The target is a (2Fe-2S) ferredoxin domain-containing protein from Victivallis, and the binder is a 91-residue minibinder.

Target sequence: MAKPKIVICLGSSCFARGNEENIRVVEAYLAENSYRDEVEVELSGTLCQARCADGPNVIIDGVTYSKVDPGVMLDLLRKTLPPRGN

Starting binder sequence: GPEEIIEIRARRRREGGYLVYDVEIVNINTGFRITITLYVDENGRSPDAYTEEEAEETIRRIIRIFAGEEYAEYVRFPEEDGEIIMIIRLR

Backbone model:
Amino acid sequence: MAKPKIVICLGSSCFARGNEENIRVVEAYLAENSYRDEVEVELSGTLCQARCADGPNVIIDGVTYSKVDPGVMLDLLRKTLPPRGN
Amino acid sequence: GPEEIIEIRARRRREGGYLVYDVEIVNINTGFRITITLYVDENGRSPDAYTEEEAEETIRRIIRIFAGEEYAEYVRFPEEDGEIIMIIRLR
């Protein structure tokens, strides 16, 4: 079973537009649901993210999502990594 | 408490007209891994790229979020192209 892969854009515009907060959402979700060891997280400022005007951008398992705010980020996480109860 | 062993690989390299910082953080005990890549435009032609100082600070902020201040304080970046490997024991 391959780990899901989450790529978060670190282009300076994406970071300023809110991907820093999205990174906090990801960290909290992975910790709260015990997923840290079951996901691959990549934080990249590659200039191929010329889509920064559509930012913040996040890629999950190769699919790009644009204009990701913290609520959208959480929804994407729940869909990809189902919440774990007690 | 239980000790965790964290390996941080900080690399400085060139790619095209950019200076590139690569950082990989691995918890050796659990296998948790984070990779960070930032591009620096030394010519200042791309206002969306980082300065060297901004790149290093941004990397520290991300490490602070994922690992805490102790990790962020220990990160050192190569002064020349190359790689530094840092081993940190946390309690």

Every structure and every change in binding described here was computed by a model; none of it was measured.

## Round 1: T30D/F32P/I36L/I62F

The T30D/F32P/I36L/I62F variant was predicted to bind the target less tightly than the starting design, so none of the four mutations was kept. T30, in a loop, had only grazed the target's D37, and D30 did no more. F32, on strand 3, had rested against the target's R36, and P32 still did. On the same strand, I36 had sat against the target's L43; L36 kept that contact and added L10. On helix 1, I62 had covered L10, F15 and L43, while F62 touched L10, F15 and I23 instead. The neighboring T58 also lost its contact with F15. One possible reason is the proline, which has no backbone N-H to offer and often fits poorly in a strand, but the four changes came together and can't be separated.

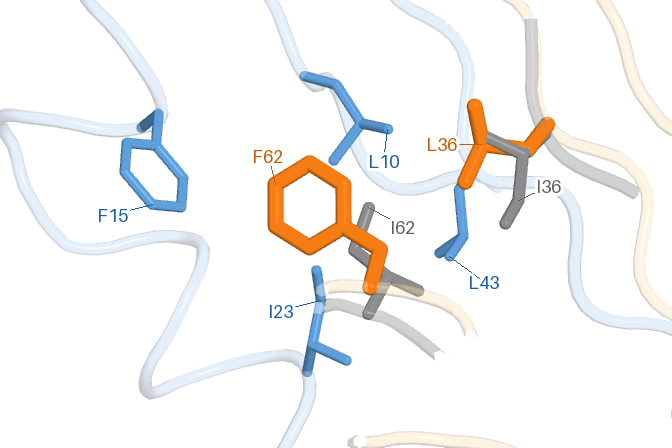
I36L and I62F on the binder, with the target's L10, F15, I23 and L43; old side chains are gray, new ones orange and target residues blue. Here and below, any dashes link polar atoms that lie close in one sampled model; some don't hold up in repeat predictions, and the text doesn't count them.

## Round 2: I36A/F66S

For binding to the target, I36A/F66S was harmful in the model's estimate, and by a large margin. The starting design stayed in place. I36 had pressed against the target's L43 from strand 3, and A36 made only slight contact with L10 and L43. F66, on helix 1, had lain against I23 and E27 of the target; S66 dropped I23 and formed a hydrogen bond to E27. Elsewhere, T35 lost its backbone pairing with the target's V41, and I65 lost its contact with E27, while F32 gained one there. Both mutations swapped a large greasy side chain for a small one, which probably left less nonpolar surface buried.

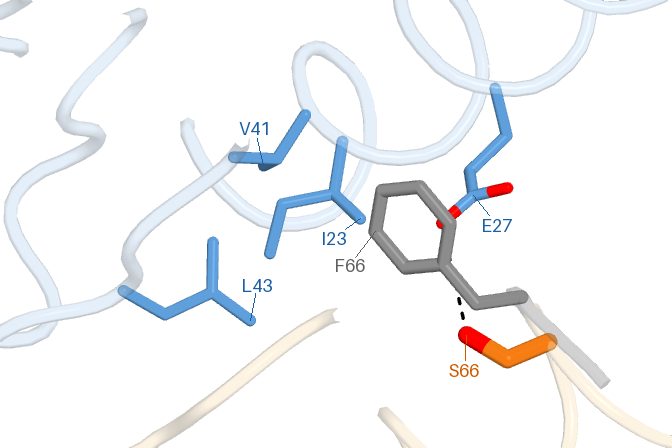
F66S on the binder, with the target's I23, E27, V41 and L43.

## Round 3: F32E/T58V

The F32E/T58V variant was expected to gain affinity for the target, and it became the best design so far. F32 had rested on the target's R36. E32 kept that contact and added a salt bridge to R36, though its negative charge also sat close to the target's E27. On helix 1, V58 touched the target's F15 just as T58 had. The new pairing of opposite charges is a likely contributor, and a nonpolar valine also suits a phenylalanine neighbor. The two mutations were made together, so neither can take the credit alone.

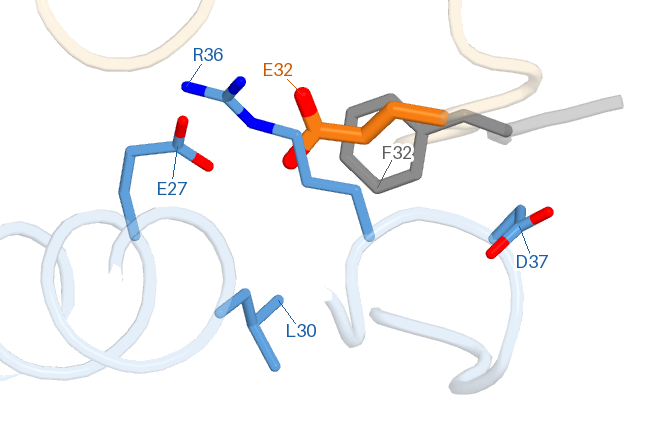
F32E on the binder, with the target's E27, L30, R36 and D37.

## Round 4: E32L/Y50F

The E32L/Y50F variant's predicted grip on the target was no tighter or looser than before, and the best design so far was left unchanged. L32 still lay against the target's R36 but had no charge with which to hold the salt bridge, and the crowding with E27 went away too. Y50, in a loop, had used its side chain to hydrogen-bond to the backbone of the target's L10 while touching L10 and S12. F50 lost that bond, kept both neighbors and added G11. The small losses and gains may have roughly cancelled. At position 50, an aromatic ring without its hydroxyl seemed tolerable, at least alongside E32L.

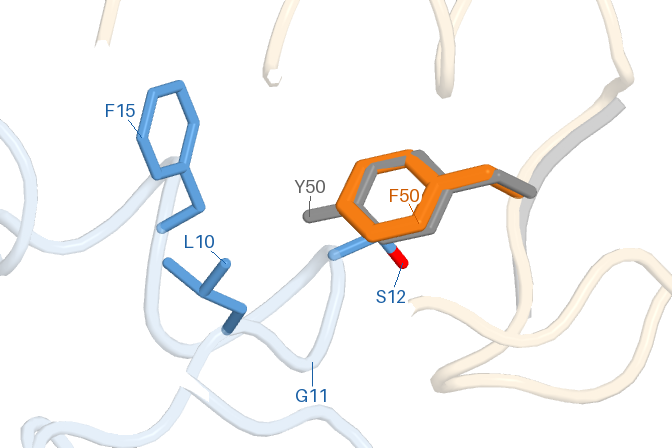
Y50F on the binder, with the target's L10, G11, S12 and F15.

## Round 5: Y50L/F66K

Flagging Y50L/F66K — probably much looser than the best design so far, according to the model, so both mutations were dropped. Y50 had held the backbone of the target's L10 and touched L10 and S12, and F66 had covered I23 and E27. For the variant, the model gave no binding arrangement it trusted, so the new contacts can't be read. Leucine removes the aromatic ring at position 50, and lysine puts a charge where F66 had been in contact with the nonpolar I23. Either could have hurt.

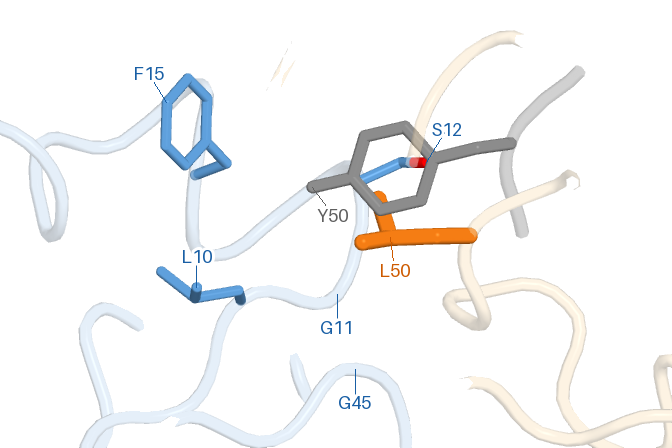
Y50L on the binder, with the target's L10, G11, S12, F15 and G45.

## Round 6: R33E/T35V/Y50S/I65V

The R33E/T35V/Y50S/I65V variant was predicted to bind the target far less tightly than the best design so far, which carried on unaltered. R33 had made only passing contact with the target's V41. T35 had paired backbone to backbone with V41 and L43, Y50 had gripped the L10 region, and I65 had rested on I23, R24 and E27. Again there was no reliable pose from which to read replacement contacts. Serine is much smaller than tyrosine and has no ring, so Y50S is a plausible culprit, but four mutations at once leave that open.

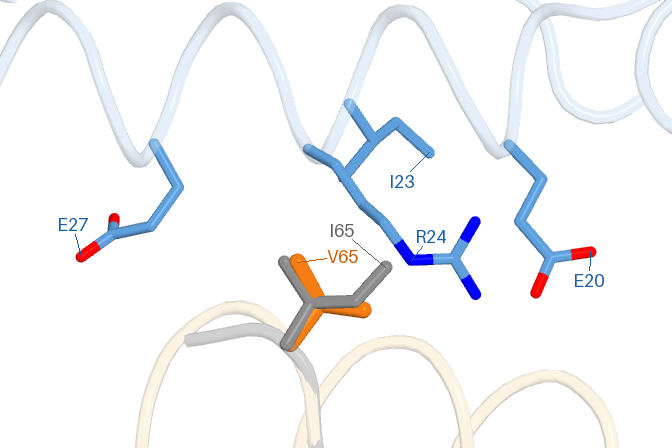
I65V on the binder, with the target's E20, I23, R24 and E27.

## Round 7: E32V/R33W/Y50W/F66H

For binding to the target, E32V/R33W/Y50W/F66H was strongly harmful by the model's reckoning, and it was not carried forward. V32 lost both the contact and the salt bridge with the target's R36, and came only faintly near K3. W33 gained a good deal: contact with R36, a hydrogen bond to D37 and backbone pairing with V41. W50 kept the side-chain bond to the backbone of L10 and touched G11, S12 and F15. H66 formed a hydrogen bond to E27 but no longer touched I23, and I65 lost I23 as well. T30 picked up contact and a hydrogen bond with D37. The new polar contacts apparently did not make up for the nonpolar contact lost around I23.

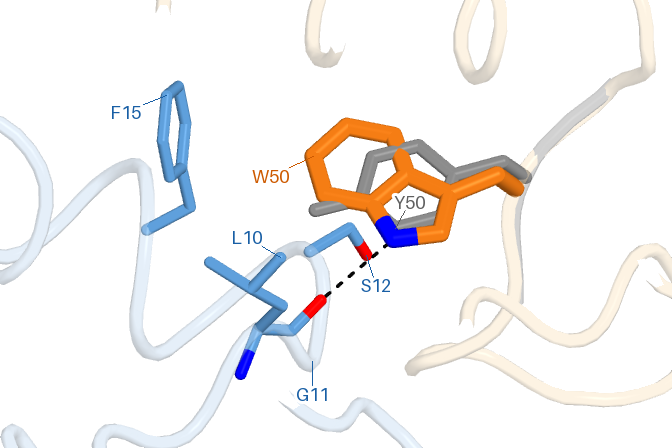
Y50W on the binder, with the target's L10, G11, S12 and F15.

## Round 8: I36Q/D48V/V58A/F66L

The I36Q/D48V/V58A/F66L variant was expected to lose a great deal of affinity for the target, and the best design so far stood. I36 had sat on the target's L43, V58 on F15, and F66 on I23 and E27. D48, in a loop, had paired with S12 through its backbone, hydrogen-bonded to S13 and touched C52. The variant had no dependable pose, so what replaced these contacts is unknown. D48V does take away a side chain that can hydrogen-bond to the target's serines, and I36Q puts a polar group beside a leucine; both are reasonable suspects.

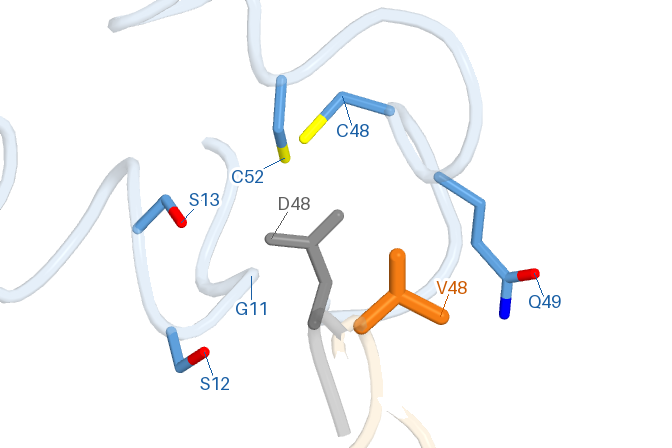
D48V on the binder, laid onto the earlier design's pose, with the target's G11, S12, S13, C48, Q49 and C52.

## Round 9: I36V/L38F/I62V/F66Y

The I36V/L38F/I62V/F66Y variant's grip on the target was predicted to be far looser than before, and the mutations were discarded. V36 still met the target's L43. F38, on strand 3, kept L38's contact with L10 and added G45. Y66 kept I23 and E27 and added L43. V62, however, held on to L43 only, where I62 had also covered L10 and F15. Away from the mutations, I34 lost V41, D48 lost its hydrogen bond to S13, and E32 moved away from E27. The shorter side chain at position 62 may explain part of the drop, though hardly all of it with confidence.

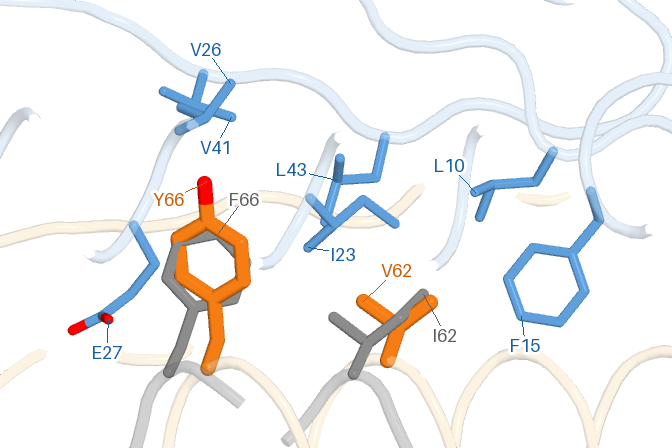
I62V and F66Y on the binder, with the target's L10, F15, I23, V26, E27, V41 and L43.

## Round 10: I28L/I34V/D48E/E53R

Flagging I28L/I34V/D48E/E53R — probably tighter than the best design so far, in the model's view, and all four mutations were carried forward. Positions 28, in a loop, and 53, on helix 1, had no lasting contact with the target before or after. V34 touched V41 and L43, as I34 had. The visible change was at position 48. E48 kept the backbone pairing with S12, the hydrogen bond to S13 and the contact with C52, and its side chain added hydrogen bonds to the backbone of S12 and S13. Those extra bonds are the likeliest source of the gain, but D48E was not tested alone.

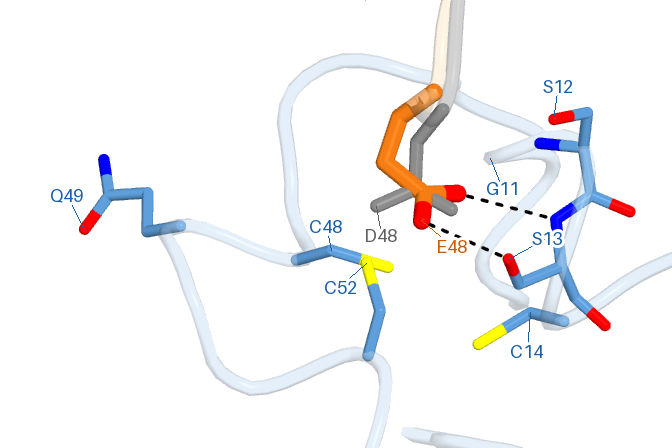
D48E on the binder, with the target's G11, S12, S13, C14, C48, Q49 and C52.

## Round 11: E32Y/T37H/E48L/I65S

The E32Y/T37H/E48L/I65S variant was predicted to bind the target far less tightly than the best design so far, which remained the reference. Y32 touched the target's L30 and R36 but gave up the salt bridge. H37 kept its backbone pairing with L43 and G45 and added contact with E42. L48 lost every bond to S12 and S13, along with C52, and met only Q49. S65 just skimmed I23, R24 and E27, which I65 had covered well. A leucine side chain cannot hydrogen-bond and a serine buries little nonpolar surface, so E48L and I65S both probably cost something.

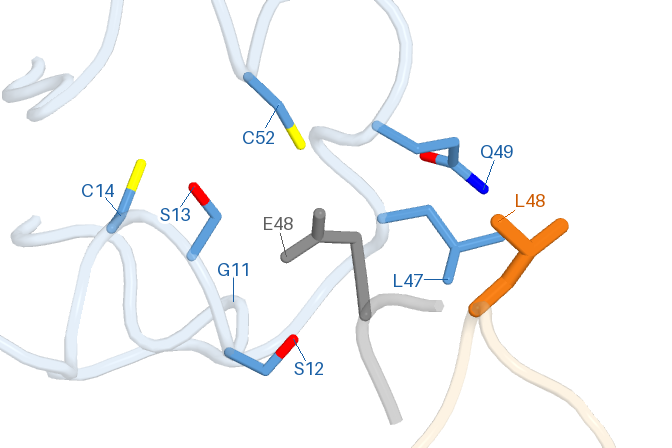
E48L on the binder, with the target's G11, S12, S13, C14, L47, Q49 and C52.

## Round 12: P47H/F66R

For binding to the target, P47H/F66R was computed to be harmful, and severely so; neither mutation was kept. P47, in a loop, had made a hydrogen bond to the target's S12 through its own backbone, and H47 made the same one. R66 formed a salt bridge with E27 but lost F66's contact with I23. V34 also lost V41, T30 lost R36, and E48 lost its bond to the backbone of S13. A charge at position 66 found its partner, yet that seems not to have compensated for the missing nonpolar contact.

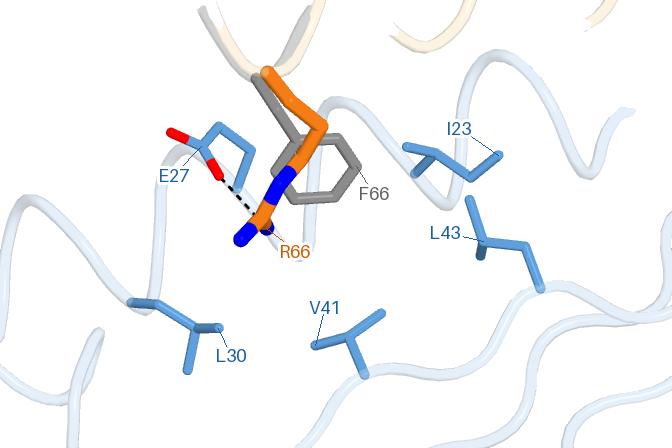
F66R on the binder, with the target's I23, E27, L30, V41 and L43.

## Round 13: V40I/F66M

The V40I/F66M variant was expected to lose much of its affinity for the target, and the best design so far was retained. Position 40, on strand 3, had no lasting contact with the target in either version. M66 touched I23 and E27, exactly as F66 had. I62 gained I23, while T30 lost R36, I65 lost E27, and E32 no longer sat near E27. Methionine is nonpolar but not aromatic, which may matter, yet the contacts don't account for so large a drop.

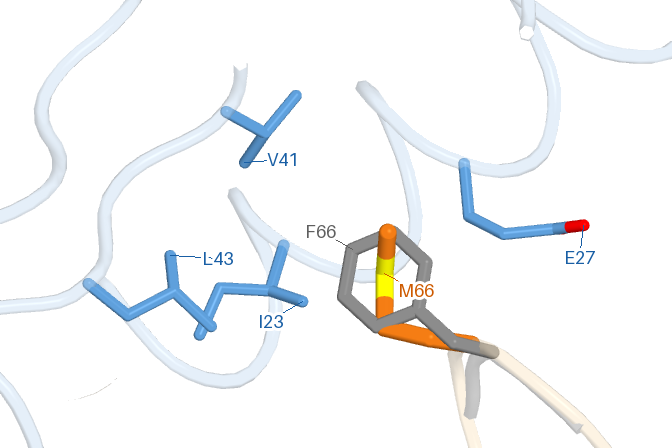
F66M on the binder, made alongside V40I, with the target's I23, E27, V41 and L43.

## Round 14: T30Q/E32N/A49P/I65V

The T30Q/E32N/A49P/I65V variant's grip on the target was predicted to be looser than before, and it was set aside. Q30 only brushed R36 and D37, where T30 had rested on R36. N32 touched R36 and D37 but could not form the salt bridge. P49 lost A49's faint contact with S12, and V65 still covered I23, R24 and E27. Nearby, E48 lost its backbone pairing with S12 and P47 its backbone bond there, though E48 gained another bond to S12. Swapping a charged side chain for a neutral one beside R36 is one likely cost among several.

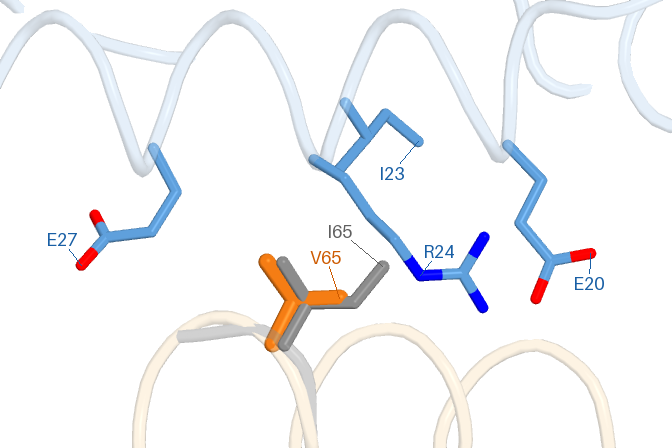
I65V on the binder, with the target's E20, I23, R24 and E27.

## Round 15: A10V/F66M

Flagging A10V/F66M — probably looser than the best design so far, on the model's evidence, and so not adopted. Position 10, on strand 1, had no lasting contact with the target before or after. M66 again kept I23 and E27. I62 gained F15, while T30 lost R36, I65 lost E27, and E32 moved away from E27. The loss of the aromatic ring may have played a part, but these contacts alone don't settle it.

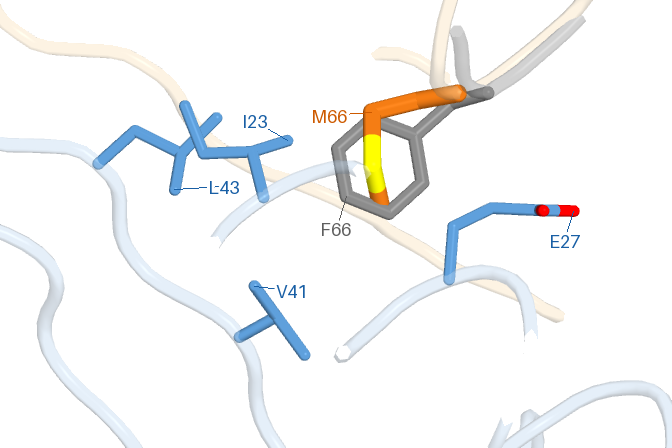
F66M on the binder, made alongside A10V, with the target's I23, E27, V41 and L43.

## Round 16: T37M/E48K/A49I/F66P

The T37M/E48K/A49I/F66P variant was predicted to bind the target far less tightly than the best design so far, and nothing was carried forward. T37 had paired through its backbone with the target's L43 and G45, E48 had made its set of bonds to S12 and S13, A49 had lightly met S12, and F66 had covered I23 and E27. The model could not place the variant convincingly, so its contacts are unknown. E48K reverses a charge, and proline within a helix commonly disturbs it; either could be involved.

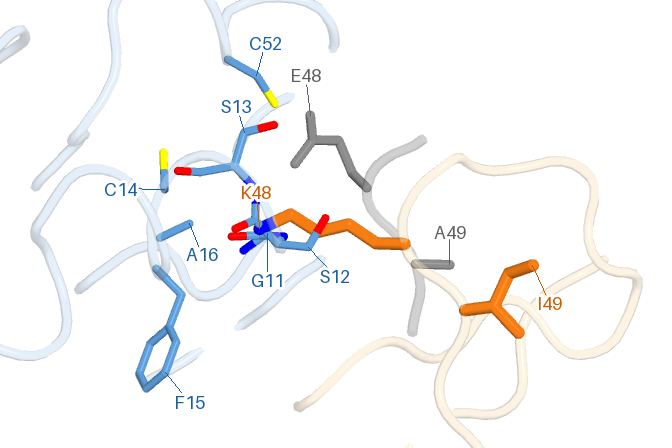
E48K and A49I on the binder, laid onto the earlier design's pose, with the target's G11, S12, S13, C14, F15, A16 and C52.

## Round 17: Y39F/F66M

For binding to the target, Y39F/F66M was, by prediction, very harmful, and it was rejected. F39, on strand 3, still rested on the target's T46, as Y39 had, and M66 kept I23 and E27. The change showed elsewhere: E32 lost its salt bridge with R36 and touched D37 instead, and T30 lost R36. I62 gained F15. Losing the salt bridge may have contributed, but the direct contacts of the two mutated residues don't explain the size of the drop.

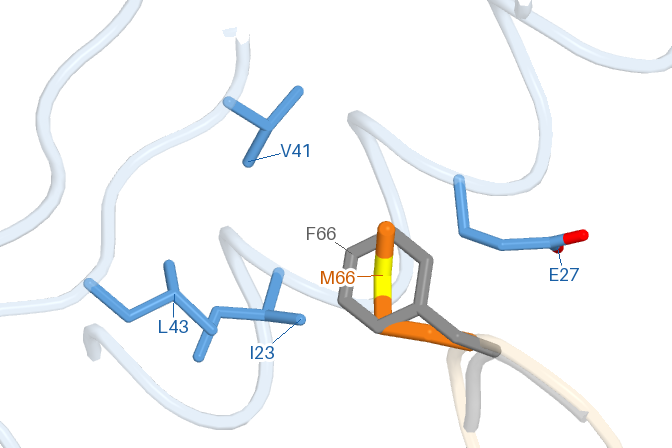
F66M on the binder, made alongside Y39F, with the target's I23, E27, V41 and L43.

## Overall best and what this target wants

The overall best was the round 10 design, which differs from the start by I28L, I34V, F32E, D48E, E53R and T58V. It was predicted to bind far better than the starting design.

Best binder sequence: GPEEIIEIRARRRREGGYLVYDVEIVNLNTGERVTITLYVDENGRSPEAYTEREAEEVIRRIIRIFAGEEYAEYVRFPEEDGEIIMIIRLR

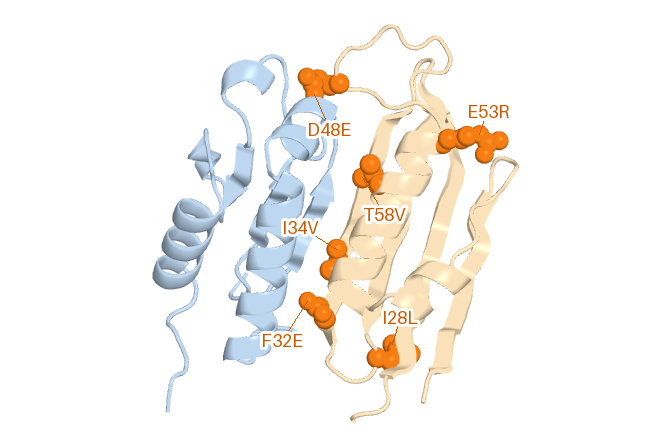
The whole complex, target pale blue and binder pale orange, with the side chains that differ from the start shown as orange spheres.

The predictions favor a nonpolar patch on helix 1 facing the target's F15, I23 and L43. F66 is the clearest case: every replacement tried, whether small, polar, charged, or nonpolar like leucine and methionine, came out worse, though always with a partner mutation. Keep phenylalanine there, and don't count on a new bond to E27 to pay for losing it. I62 and I65 also look best as isoleucine, with the same caveat. Valine at 58 came in with a gain, so a small nonpolar side chain against F15 seems suitable.

On strand 3, the backbones of T35 and T37 pair with the target's V41, L43 and G45, so the strand should stay regular. I36 faces L43, and every substitution there accompanied a loss, including the nonpolar ones. Glutamate at 32 can pair with R36, but leucine did about as well when combined with Y50F, so the salt bridge looks useful rather than essential.

In the loop, position 48 wants an acidic side chain that reaches the target's S12 and S13, with glutamate favored over aspartate; valine, leucine and lysine all appeared in losing variants. Position 50 seems to want a tyrosine or phenylalanine ring near L10 and S12, while leucine, serine and tryptophan came with large losses.

Most of these lessons rest on mutations made in groups, so testing them singly would be the best next check.